Q: How does a minibinder hold a site that mixes exposed strand edges, hydrophobic patches and many charged side chains? The target is a DUF5130 family protein from Nocardioidaceae.

Target sequence: MGSMSDGFSGAQRTVIDRAIRAAETRSRFEFSVYVGELAQPSRDTARALHARLAAPTRSVLVAVDPRQRELQIVTGADVRRTLDDKSVGLVATSMHADFAAGDLVGGLSRAVTMLAEYADAPEVMYR

Starting binder: NVEIEEEPNVRTIRYPDGWVIHILRALPDAESPAMVRIAGRALVLPNARGGGIADLDRIRKDPEFRALQRQVARELIEAGEIGPEDFTEEQ

Computed backbone of the complex, before any changes:
């Protein structure tokens, strides 16, 4: 039974689920990860997925389509009070390095952790 | 080698290896679901608390996910964003 799965194993899912739960404990925001095909235009698809989350304004969606090599990071308005686009850009750069090295699960886990760390900066500047 | 494009509410980063990354601000307009196109095999929503990860192979067979997929497709067809032929239930 030597077939390789294109999807996530139970162990890989557990790693990412743990990172998400830790991130939600660290910050007051919600984090969601989607892995799979994103119908084109993928930007609109990612925004639609984000809009259907339970609390979109307090949510970050990380959506990756590894076959098309596309990553979308969607931030809600409340999240942006402490998580600016520059910080998200740093996370995106880190994620690309991980994905290019073939480490999808690690890249997603680190990204969620980093996003939560950046979002947990209460006295930053105001806009 | 890396190209960065700035637009209102969107920052695009294009890498030479083919990766494209969009940093998207959520739009305040509630019309976002009506603009979603369903052309792929799966549309996955996170768990009820807004967190989680999807196992696409397992979730494609989940009756609850398939019902949601049909609902989104109907909304897009009614909005004129896709035709009935752009959606297939067995994907």
């Amino acid at each position: 039974m030597g077939s390789m799965s294109d999807g996530f194993s139970g162990a890989q899912r557990t790693v990412i689920d743990r990172a998400i739960r830790a991130a939600e404990t660290r910050s007051r925001f919600e984090f969601s990860v989607y892995v799979g095909e994103l119908a084109q235009p993928s930007r609109d698809t990612a925004r639609a997925l984000h809009a259907r989350l339970a609390a979109p304004t307090r949510s970050v969606l990380v959506a990756v389509d590894p076959r098309q090599r596309e990553l979308q990071i969607v931030t809600g308005a409340d999240v942006r009070r402490t998580l600016d686009d520059k910080s998200v850009g740093l996370v995106a750069t880190s994620m690309h390095a991980d994905f290019a090295a073939g480490d999808l699960v690690g890249g997603l886990s680190r990204a969620v952790t980093m996003l939560a760390e950046y979002a947990d900066a209460p006295e930053v500047m105001y806009r | 080698n890396v190209e960065i494009e700035e637009e209102p509410n969107v920052r695009t980063i294009r890498y030479p290896d083919g990766w494209v990354i969009h940093i998207l601000r959520a739009l305040p307009d509630a019309e976002s679901p009506a603009m979603v196109r369903i052309a792929g095999r799966a549309l996955v929503l996170p768990n009820a608390r807004g967190g989680g990860i999807a196992d696409l192979d397992r979730i494609r067979k989940d009756p609850e996910f398939r019902a949601l997929q049909r609902q989104v497709a109907r909304e897009l067809i009614e909005a004129g964003e896709i035709g009935p032929e752009d959606f297939t239930e067995e994907q």

A: It has to satisfy backbone hydrogen bonds, cover nonpolar surface and find partners for buried charges. The starting binder, our first template, pairs one strand with the target's L71 to T75 and touches another strand at the target's V33. All structures and binding outcomes here are computational estimates, and none has been measured.

Q: How would L27D/L56A change the interaction with the target?

A: It is predicted to change little. Both are loop mutations. D27 gives up leucine's contact with the target's R47 without forming a salt bridge. A56 trades contact with the target's Y34 and G36 for a backbone hydrogen bond to V35. The template stays.

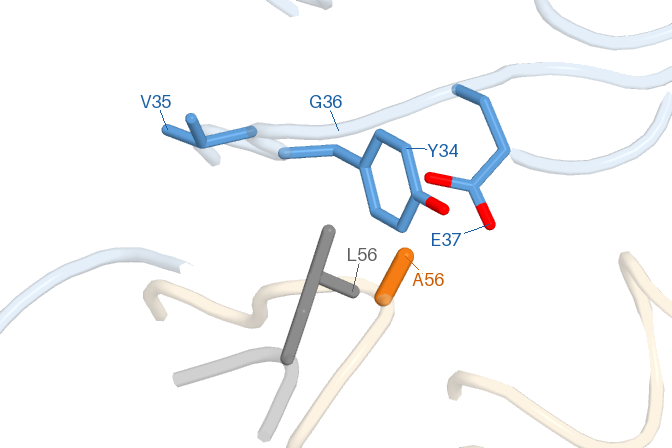
L56A beside the target's Y34, V35 and G36, with the old side chain gray, the new one orange and target residues blue. These views use one predicted model apiece and draw its polar contacts as dashes; a bond that most other predictions lack is treated as absent in the text.

Q: Is V10G/I23L/L24E an upgrade or a downgrade?

A: A predicted downgrade, so it is dropped. On the pairing strand, E24 forms salt bridges with the target's R43 and R47, which leucine lay against, and L23 reaches more nonpolar surface. But the pose shifts, and the binder's N9, H22 and R25 lose hydrogen bonds. Glycine may also loosen the neighboring strand, so the blame can't be assigned.

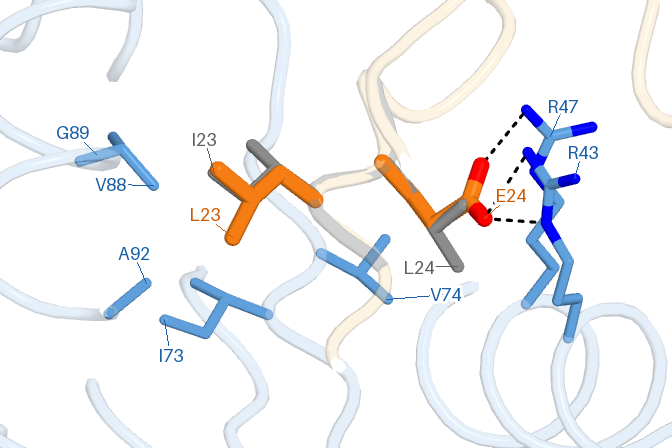
L24E and I23L near the target's R43, R47, I73 and V88.

Q: Suppose D55R were introduced. What would happen to binding?

A: It would likely improve. The loop aspartate only grazes the target's R13, whereas arginine lies along the target's I20, forms a salt bridge with its D17 and makes a backbone bond to its V33. A long chain with a positive tip seems to suit a nonpolar patch bordered by acid. The pose shifts, bringing the binder's M35 and I38 onto a target helix. This becomes the template.

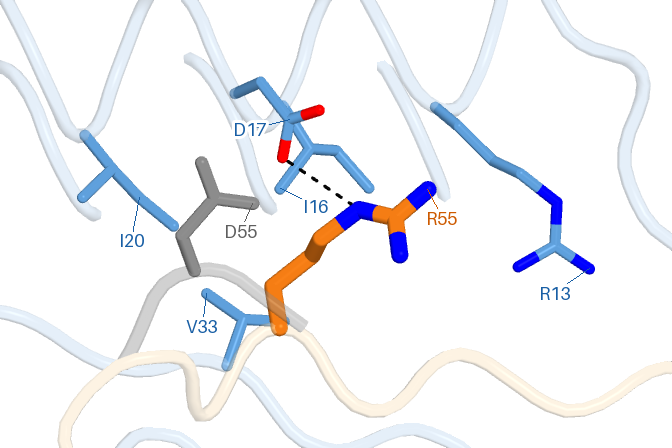
D55R near the target's D17, I20 and V33, with the old binder overlaid on the new pose.

Q: Could H22R cost the binder some of its grip?

A: No, the predicted grip stays about the same, as does the template. This strand residue swaps a hydrogen bond to the target's Q72 for one to S42 and a salt bridge with E70. It also puts positive charge beside the target's R43, which may cancel the gain.

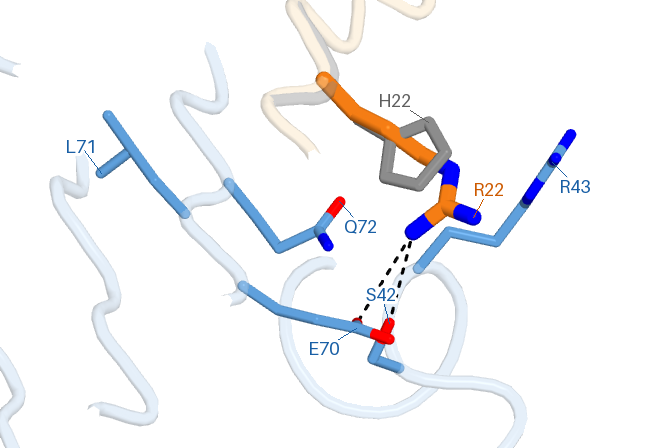
H22R among the target's S42, R43, E70 and Q72.

Q: How would I4V/H22R change the interaction?

A: It likely wouldn't. R22 makes the same trade, and position 4, on the binder's first strand, has no stable target contact with either side chain. Neither mutation is kept.

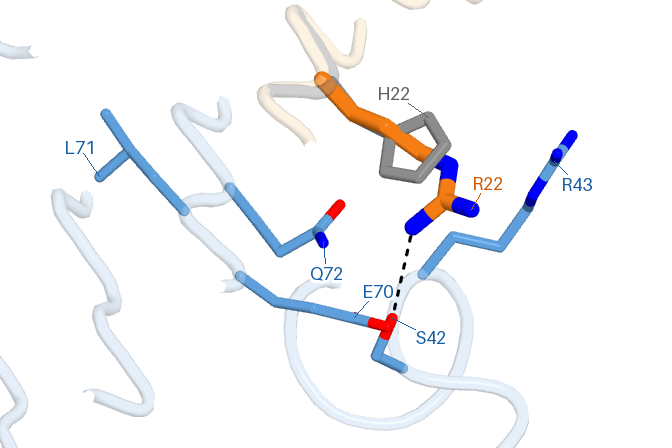
H22R beside the target's R43, E70 and Q72.

Q: Is H22R/I59T/E85D a step up or down?

A: A step down in predicted binding, and it is discarded. R22 alone is neutral, and position 85 makes no lasting target contact, so suspicion falls on I59T. The smaller, polar threonine loses this loop's contact with the target's R52 and L53, and the binder's R58 loses its salt bridge to the target's E30.

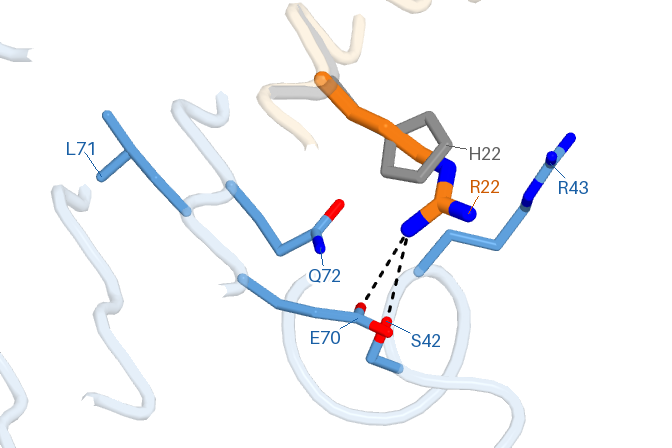
H22R with the target's S42, R43 and E70.

Q: Suppose the binder carried W19E/L43M. What then?

A: Binding would probably weaken sharply, and no reliable pose emerges. In the template, which stays, strand residue W19 nestles among the target's V64, R69, E70, H96 and F99, while helix residue L43 touches the target's L49. Replacing a large ring with a charge in that partly hydrophobic pocket is the likelier cause, though the two mutations aren't separated.

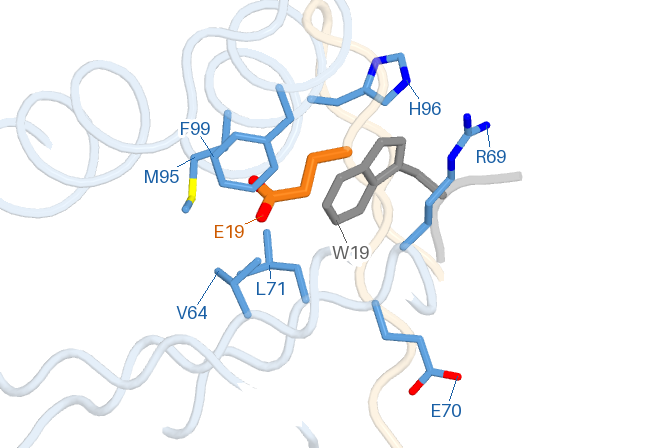
W19E near the target's V64, H96 and F99, with the variant overlaid on the earlier pose.

Q: Could I53F loosen the grip?

A: No, it is expected to stay much as before. On the binder's fourth strand, isoleucine contacts the target's F8 and V35. Phenylalanine instead lies among the target's Y34, L49, L53 and L61, while the binder's A39, I59 and R60 lose contacts. Gains and losses appear to balance, and the template is unchanged.

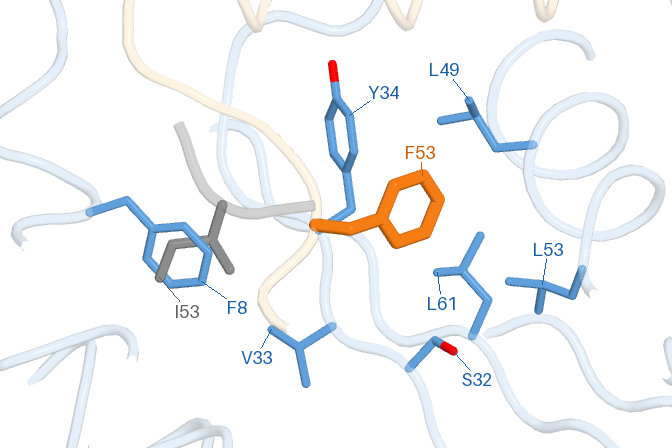
I53F near the target's F8, Y34, L49 and L61, with the old binder overlaid on the new pose.

Q: What would R11K/Y15S/L45H do to the interaction?

A: It is predicted to weaken it, so none is kept. S15 and H45 add hydrogen bonds to the target's H96 and E37, respectively, and K11 loses only a glancing contact. Serine may cover H96 less well than the tyrosine ring, and the binder's A39 and R60 lose contacts, but no single cause stands out.

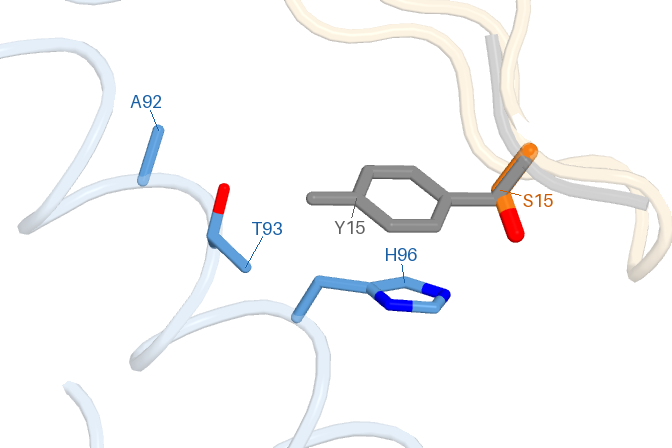
Y15S beside the target's T93 and H96.

Q: Is H22W/L27W/R60Y an upgrade or a downgrade?

A: A computed downgrade, and the template stands. Both tryptophans retain contact, although W22 loses the hydrogen bond to the target's Q72. The clearest loss is in the loop, where R60 hydrogen-bonds to the target backbone at A51, R52 and L53. Arginine can donate several such bonds at a helix end, while Y60 makes no persistent contact.

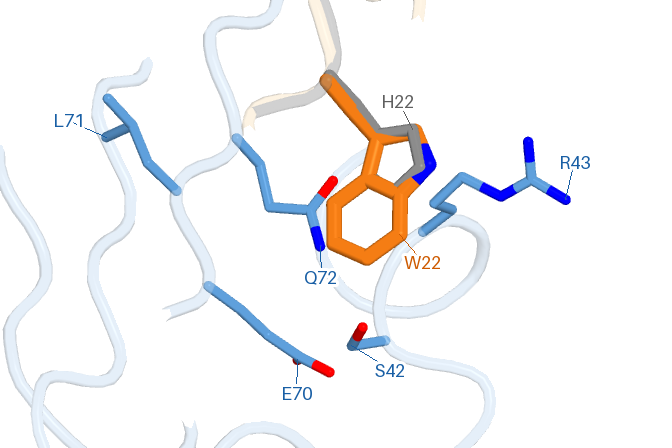
H22W among the target's R43, E70 and Q72.

Q: Suppose R55A were introduced. How would binding fare?

A: It would probably weaken, so arginine stays. Alanine touches only the target's S32, giving up its D17, I20 and V33. The pose shifts, and the binder's A39 and A42 leave the target's L49. Aspartate also does worse here, which suggests that arginine contributes more than the removal of an acid.

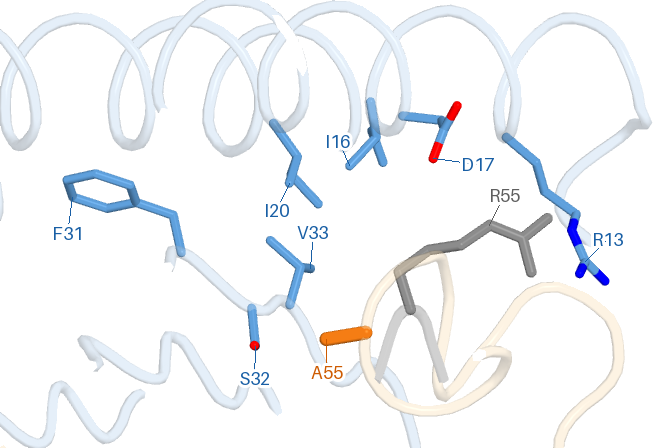
R55A near the target's D17, I20 and S32.

Q: Could L27P/L43N/D62S cost some grip?

A: Yes, the modelled grip loosens greatly, and the variant is dropped. P27 leaves the target's R47, polar N43 leaves its hydrophobic L49, and S62 loses the salt bridge with its R52. The pose shifts and further helix contacts go. Any of the three could contribute.

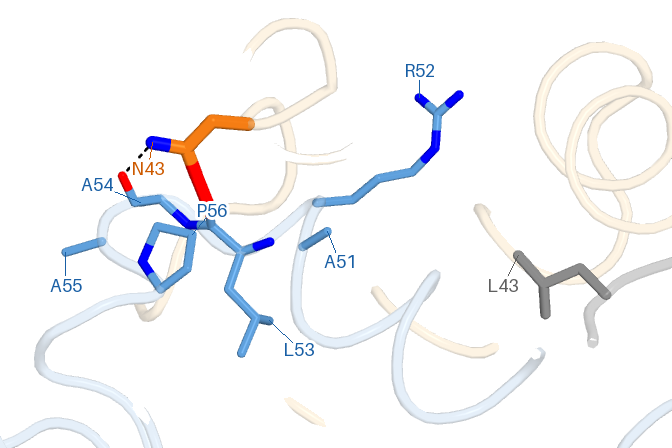
L43N near the target's R52 and L53, with the old binder overlaid on the new pose.

Q: How would V20A/L45R/I53V alter the interaction?

A: Probably very little, so the template stays. A20 keeps the backbone bonds to the target's R69 and L71, which need no large side chain. R45 gains a salt bridge with the target's E37, while V53 exchanges the target's F8 and V35 for Y34, perhaps offsetting it.

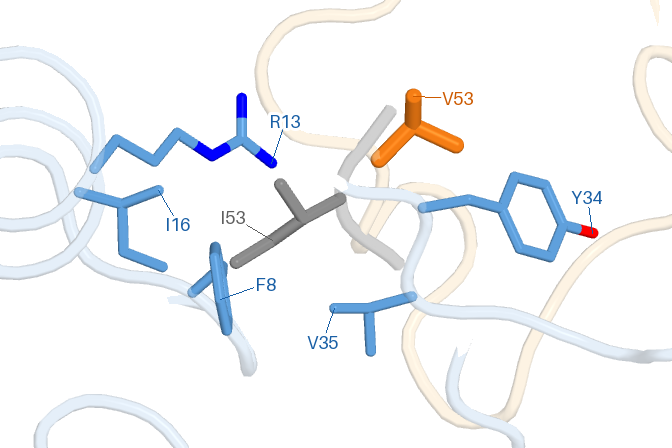
I53V near the target's F8, Y34 and V35.

Q: Is V20T/P46L/G52I a step up or down?

A: A predicted step up, and the new template. T20 keeps the same backbone bonds, and L46 still touches the target's Y34, with a residue better suited to a helix than proline. Glycine had only a backbone bond to the target's R13. I52 now contacts the target's F8 and pairs with its V35, taking over from the binder's I53, which moves to the target's Y34. That looks useful, but no mutation is isolated.

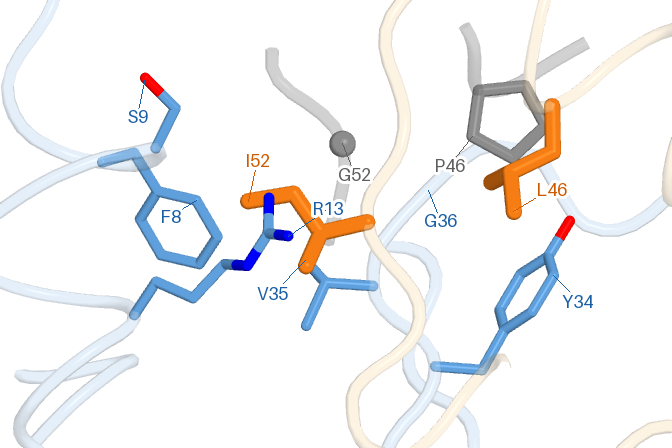
G52I and P46L near the target's F8, Y34 and V35.

Q: Suppose T20Y/A39I were introduced. What would happen?

A: Binding would probably fall steeply, so both are discarded. Y20 keeps its backbone bonds and adds contact with the target's E70. Helix residue A39 fits against the target's A48 and L49, whereas I39 only brushes its T45. The pose shifts and the binder's M35 loses contacts. Isoleucine may wedge the helices apart, though tyrosine could share the blame.

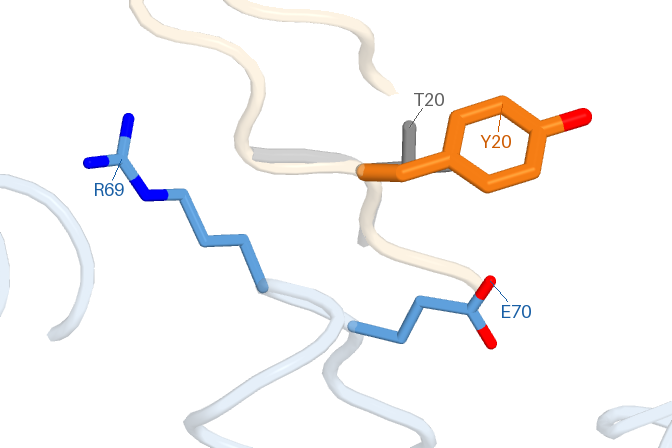
T20Y beside the target's R69 and E70.

Q: Could I53F/D62E cost the binder some grip?

A: No, the predicted grip tightens, and both are kept. F53 retains contact with the target's Y34 and adds its L61, while E62 preserves the salt bridge to its R52. I53F was neutral earlier, so it may help only once the binder's I52 covers the target's F8, or the longer acid may be responsible.

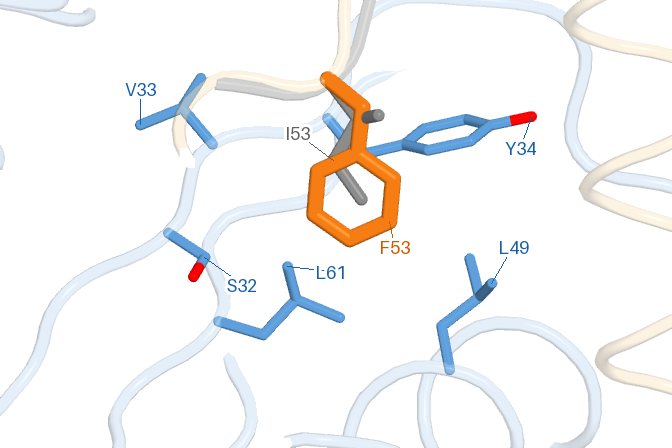
I53F beside the target's Y34, L49 and L61.

Q: Which design is best overall?

A: That one, carrying V20T/P46L/G52I/I53F/D55R/D62E. It is predicted to bind far better than the start, with a confidently modelled interface.

Final binder: NVEIEEEPNVRTIRYPDGWTIHILRALPDAESPAMVRIAGRALVLLNARGGIFARLDRIRKEPEFRALQRQVARELIEAGEIGPEDFTEEQ

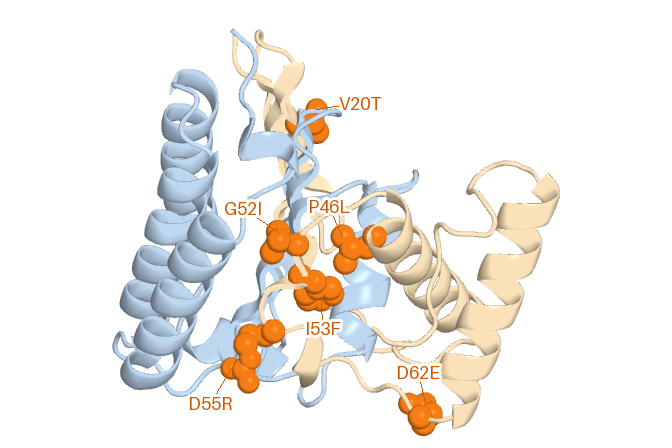
The final complex, with the target pale blue, the binder pale orange and side chains that differ from the start as orange spheres.

Q: What does this target want from a binder?

A: The predictions favor pairing with both target strands, through binder positions 20 to 26 and 52 to 54. They favor a large aromatic at 19 and hydrophobic side chains at 43, 46, 52, 53 and 59, with a small residue at 39 where the helices meet. Arginine at 55 has the most direct support, and in the final design it lies on the target's I20 and reaches its E24. Arginine at 60 and an acid at 62 suit the helix end around the target's R52.

They argue against charge at 19, bulk at 39, polar replacements at 43 or 59 and shortening 55, though most of that evidence comes from combined mutations. An extra salt bridge or hydrogen bond is not enough to expect tighter binding, especially if it costs existing contacts.